Student: The target is a DUF3240 domain-containing protein from Halothiobacillus.

Target sequence: MTPNAVRLDLISPRELEADLTDWLTEHQPEAPLLVTHVNGHNDASRPMTIAEQVAGTLPLIRLSLTTNEETARRLLASLATDYAGSGVRWSMWPVETGRV

Starting nanobody, numbered sequentially: QVQLQESGGGLVQAGGSLRLSCAASGYTVSSRTNGWYRQAPGKEREFVAAIFKGGFTLYADSVKGRFTISRDNAKNTVYLQMNSLKPEDTAVYYCAASRSGYRRYDYWGQGTQVTVSS

Tutor: Every structure and outcome we discuss is a computational prediction, with nothing measured.

Student: What happens with F52Q and F56M together?

Tutor: The modelled interface deteriorates sharply. In the nanobody's CDR2, Phe52 rests against target Leu16, Asp19 and Tyr83, and Phe56 against target Pro13, Glu15 and Leu16. The variant has no reliable placement. Losing both rings probably uncovers a largely hydrophobic patch, but neither mutation can be blamed separately.

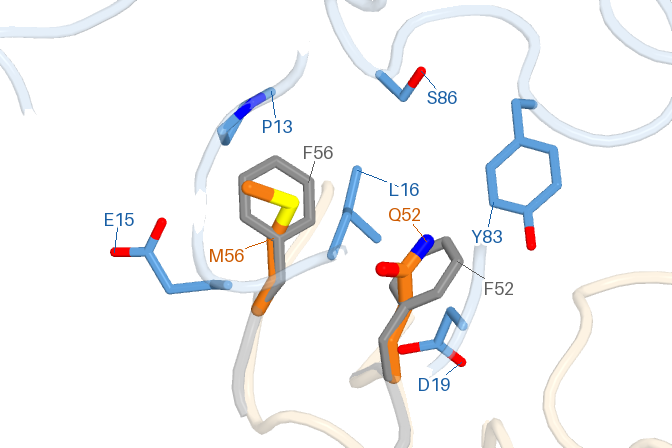
F52Q and F56M overlaid on the earlier pose near Pro13, Leu16, Asp19 and Tyr83, with old side chains gray, new ones orange and target residues blue. Throughout, dashed lines are the polar contacts of just the one model drawn; only those that persist from model to model count as bonds in the text.

Student: And F56R alone?

Tutor: Again the modelled interface deteriorates badly, and docking becomes uncertain. Arginine might pair with target Glu15, but it seems a poor substitute for a ring covering Pro13 and Leu16.

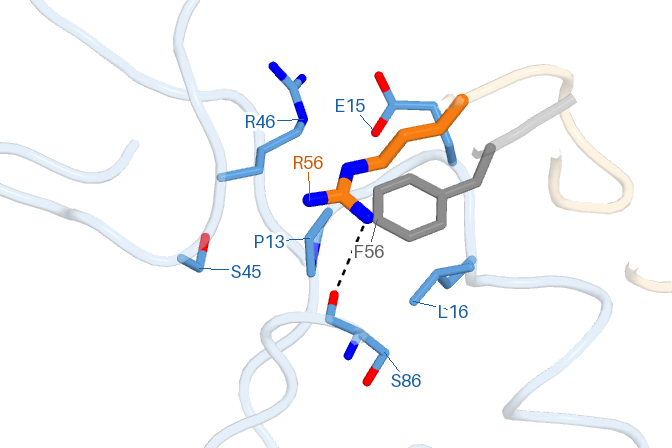
F56R beside target Pro13, Glu15 and Leu16.

Student: What about F52I?

Tutor: The modelled interface deteriorates, with no dependable pose. Isoleucine is still hydrophobic, so that property alone apparently cannot replace phenylalanine's fit against target Leu16 and Tyr83.

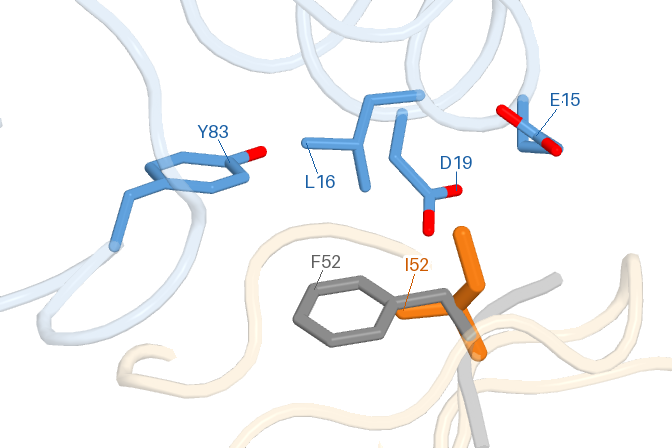
F52I near target Leu16, Asp19 and Tyr83.

Student: How do T33R and L58H fare together?

Tutor: They cause a steep deterioration of the modelled interface. Thr33 in CDR1 only grazes target Asp19, while Leu58 in CDR2 lies against the target's Gly85 and Ser86 loop. The variant's placement is uncertain; added bulk or polarity at either position could be responsible.

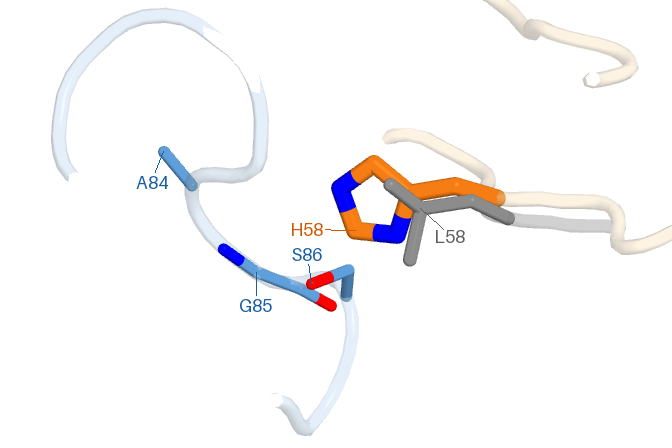
L58H beside target Ala84, Gly85 and Ser86.

Student: Next, F52L?

Tutor: The modelled interface deteriorates and the pose is unreliable. Like isoleucine, leucine may fit poorly where the flat ring meets target Leu16, Asp19 and Tyr83.

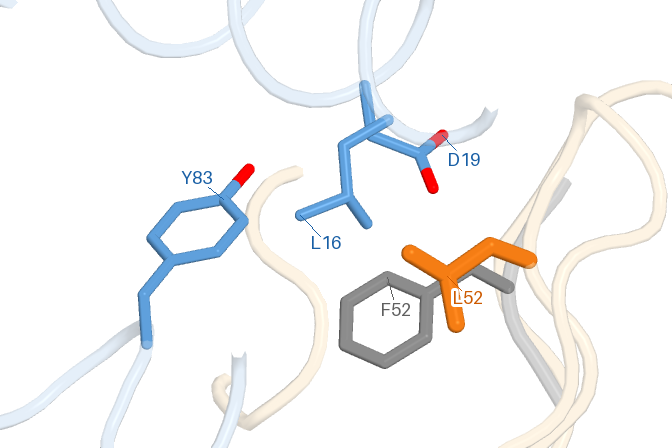
F52L near target Leu16, Asp19 and Tyr83.

Student: What does G101I do in CDR3?

Tutor: It makes the modelled interface deteriorate severely. Gly101 just brushes target Asp82 and Tyr83, and no convincing pose emerges with isoleucine. The loop may need glycine's small size or backbone freedom here.

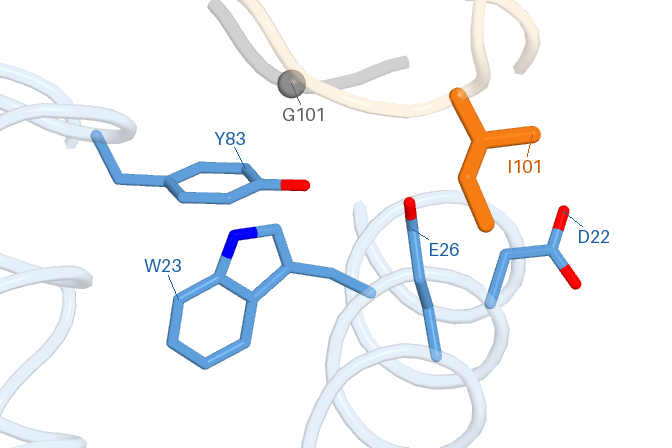
G101I overlaid on the earlier pose, near target Asp22, Trp23, Glu26 and Tyr83.

Student: And its neighbour, Y102I?

Tutor: The modelled interface improves, so this becomes the parent sequence. Isoleucine keeps the backbone-to-backbone hydrogen bond with target Asp82 but gives up tyrosine's packing on Asp82, Tyr83 and Ala84. The nanobody's Arg104 also loses its packing and salt bridge with Asp82. These losses do not explain the gain.

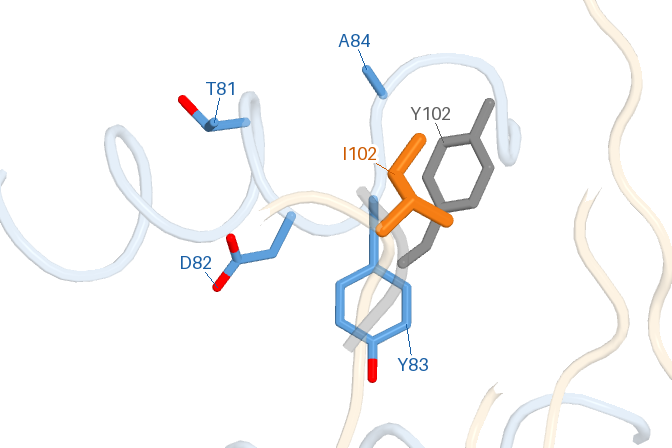
Y102I beside target Asp82, Tyr83 and Ala84.

Student: What follows from R104G?

Tutor: The modelled interface is essentially unchanged, and the parent sequence stays. Arg104 now forms a salt bridge with target Glu26, whereas glycine makes no lasting contact. That bridge seems to contribute little, as is common for exposed charge pairs.

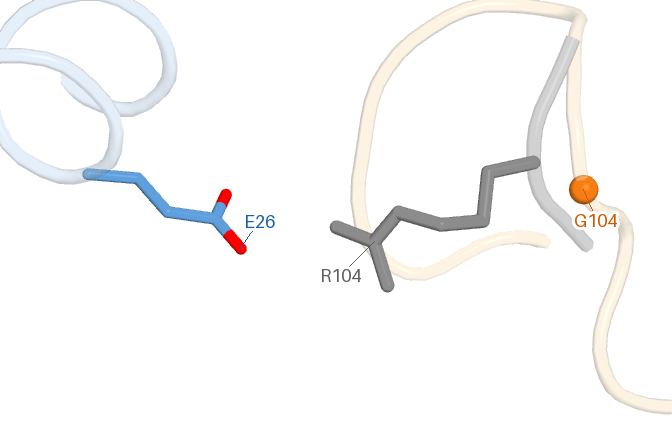
R104G with target Glu26.

Student: How about F52Y?

Tutor: Deterioration of the modelled interface follows, without a trustworthy pose. Tyrosine keeps the ring, but its hydroxyl may be hard to accommodate among target Leu16, Asp19 and Tyr83.

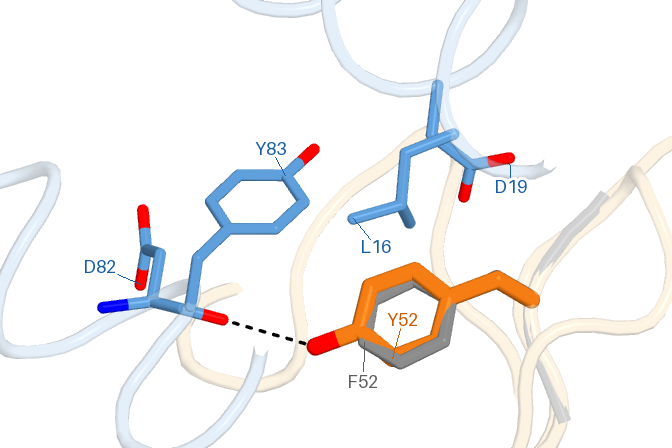
F52Y near target Leu16, Asp19, Asp82 and Tyr83.

Student: And T33V with F52A?

Tutor: The modelled interface improves, and both mutations enter the parent sequence. Val33 grazes target Asp19 as threonine does, while Ala52 only skims Leu16 and Asp19. In CDR3, Ile102 gains packing on target Tyr83 and Ser86, and Arg103 gains a backbone-to-backbone hydrogen bond with Asp82, although Ser100 leaves target Trp23. Removing the ring may let CDR3 settle in a way the larger replacements do not, but neither mutation is tested alone.

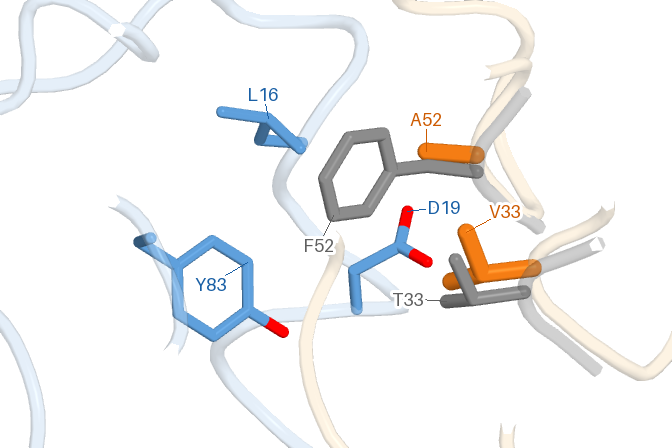
F52A and T33V near target Leu16, Asp19 and Tyr83.

Student: What comes of L58I?

Tutor: The modelled interface deteriorates markedly. Both isomers lie against target Gly85, so the contacts offer no explanation. Branching nearer the backbone may suit this spot poorly.

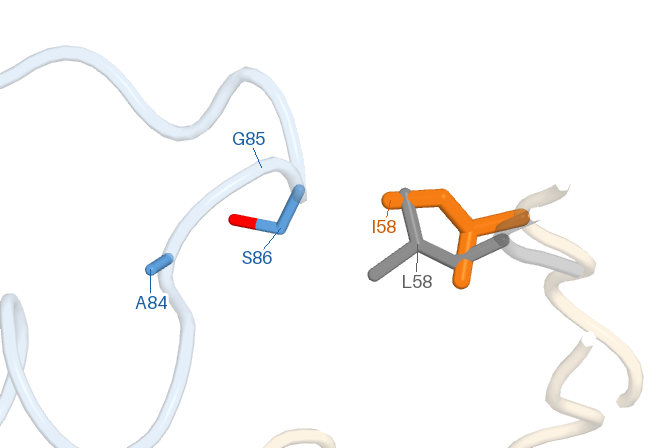
L58I beside target Ala84, Gly85 and Ser86.

Student: And G54Y, in CDR2?

Tutor: There is a large deterioration in the modelled interface. Tyrosine packs on target Ala18 and Asp19 and hydrogen-bonds to Asp22, but glycine's backbone hydrogen bond to Asp19 disappears. The new contacts may come at the cost of a loop shape that needs glycine.

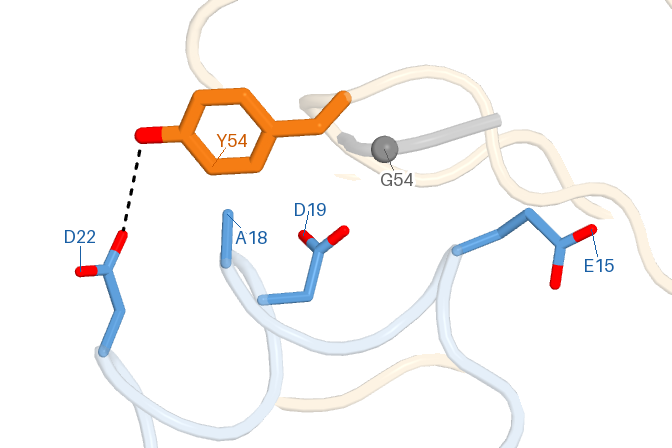
G54Y beside target Ala18, Asp19 and Asp22.

Student: What about R103Y?

Tutor: The modelled interface deteriorates. Tyrosine still touches target Ala84 and hydrogen-bonds to its backbone, but loses arginine's packing and backbone bond with Asp82. Ile102 also leaves target Ser86, and Arg104 loses a salt bridge it has regained with Asp82. CDR3's hold on that aspartate therefore seems important.

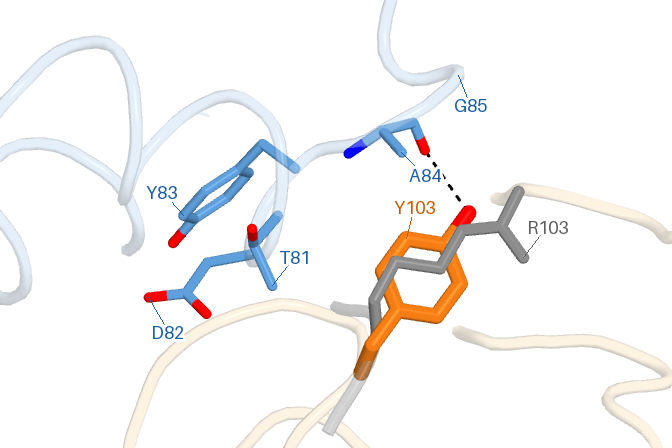
R103Y beside target Asp82, Tyr83 and Ala84.

Student: Then I102G?

Tutor: The modelled interface deteriorates greatly, leaving no credible pose. Glycine could in principle keep the backbone bond to target Asp82, but cannot pack on Tyr83 and Ser86. A substantial side chain, as both tyrosine and isoleucine supply, probably steadies the loop.

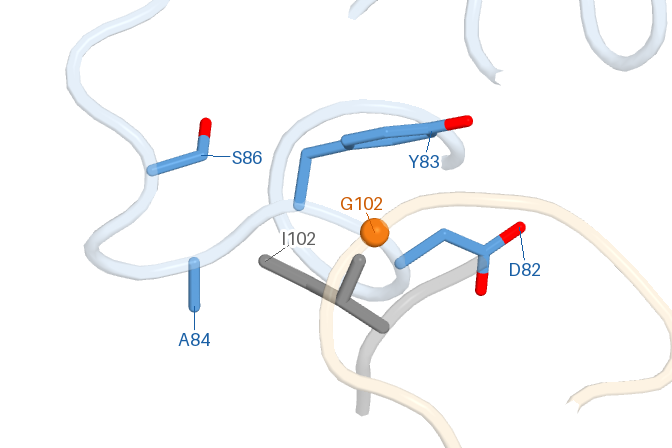
I102G near target Asp82, Tyr83 and Ser86.

Student: What does F56P give?

Tutor: A severe deterioration of the modelled interface, with uncertain docking. Phe56 now spans target Pro13, Glu15, Leu16 and Ser86. Proline probably cannot cover that surface, and it also constrains the backbone.

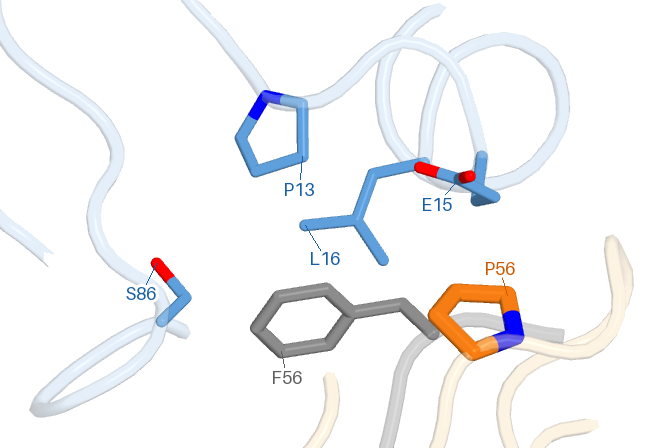
F56P near target Pro13, Glu15, Leu16 and Ser86.

Student: And V33K?

Tutor: Here the modelled interface deteriorates steeply, and no clear pose remains. Valine sits at the edge of target Asp19. Lysine offers an opposite charge, but its length may not fit, which would also be consistent with the earlier arginine variant.

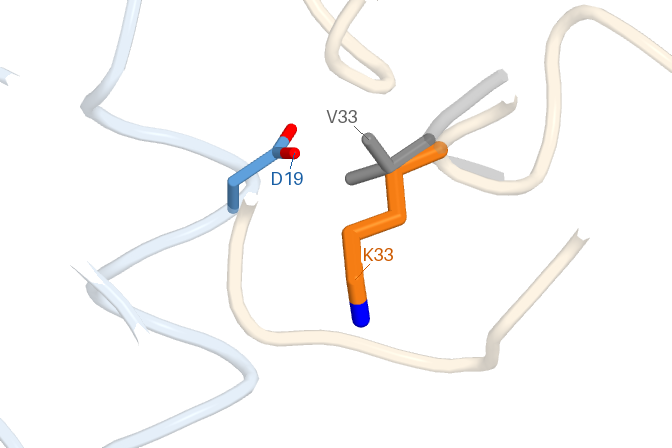
V33K near target Asp19.

Student: How does F56D fare?

Tutor: The modelled interface deteriorates heavily and cannot be placed with confidence. Aspartate removes the ring from target Pro13 and Leu16 and may repel Glu15. Since arginine and proline also fare poorly, lost hydrophobic coverage is the likely common cause.

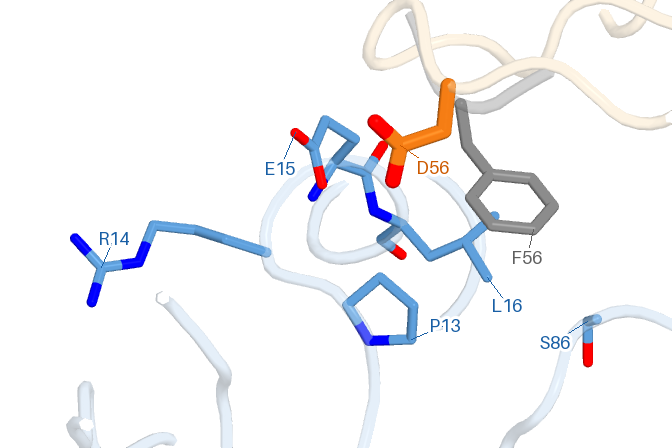
F56D overlaid on the earlier pose, near target Pro13, Glu15, Leu16 and Ser86.

Student: What about Y105A?

Tutor: The modelled interface improves, and the mutation joins the parent sequence. Neither residue at this CDR3 position holds a contact with the target, so the effect is presumably indirect. Lys53 gains packing on target Ala18, Ser100 returns to Trp23, and Gly101 gains a backbone hydrogen bond to Asp19. Meanwhile, Lys53 and Gly54 lose their backbone bonds to Asp19, and Ile102 leaves Ser86.

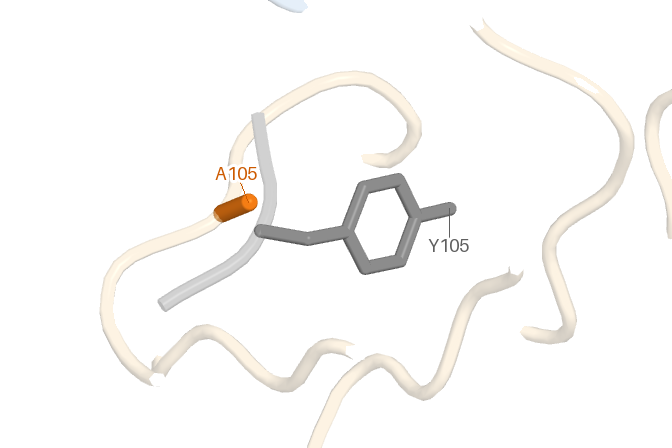
Y105A, with no target residue close enough to be drawn.

Student: Which design comes out best overall?

Tutor: The one carrying T33V, F52A, Y102I and Y105A. Its modelled interface is much improved over the start, though the prediction is only moderately confident.

Final sequence: QVQLQESGGGLVQAGGSLRLSCAASGYTVSSRVNGWYRQAPGKEREFVAAIAKGGFTLYADSVKGRFTISRDNAKNTVYLQMNSLKPEDTAVYYCAASRSGIRRADYWGQGTQVTVSS

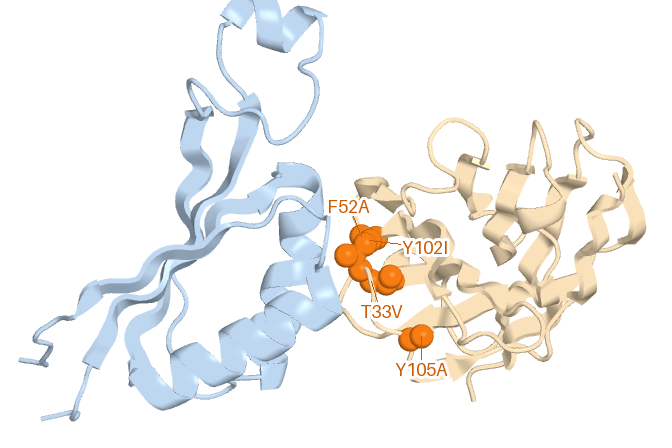
The final complex, with the target pale blue, the nanobody pale orange and side chains that differ from the start as orange spheres.

Student: So what does this target want from a binder?

Tutor: The predictions favor an aromatic Phe56 over target Pro13 and Leu16, and Leu58 against Gly85. They favor CDR3 backbone hydrogen bonds to target Asp82 from positions 102 and 103, with hydrophobic isoleucine against Tyr83 and arginine lying along Asp82 and Ala84. On the target's helices, Lys53 pairs with Asp22 and Ser100 hydrogen-bonds to Glu26, though neither is tested by mutation; Arg104's bridge to Glu26 appears dispensable.

Small residues are favored elsewhere: glycine at 54 and 101, alanine at 105, and alanine at 52 together with valine at 33. The predictions argue against charge or proline at 56, long basic side chains at 33, isoleucine at 58, glycine at 102, tyrosine at 103, and isoleucine, leucine or tyrosine at 52.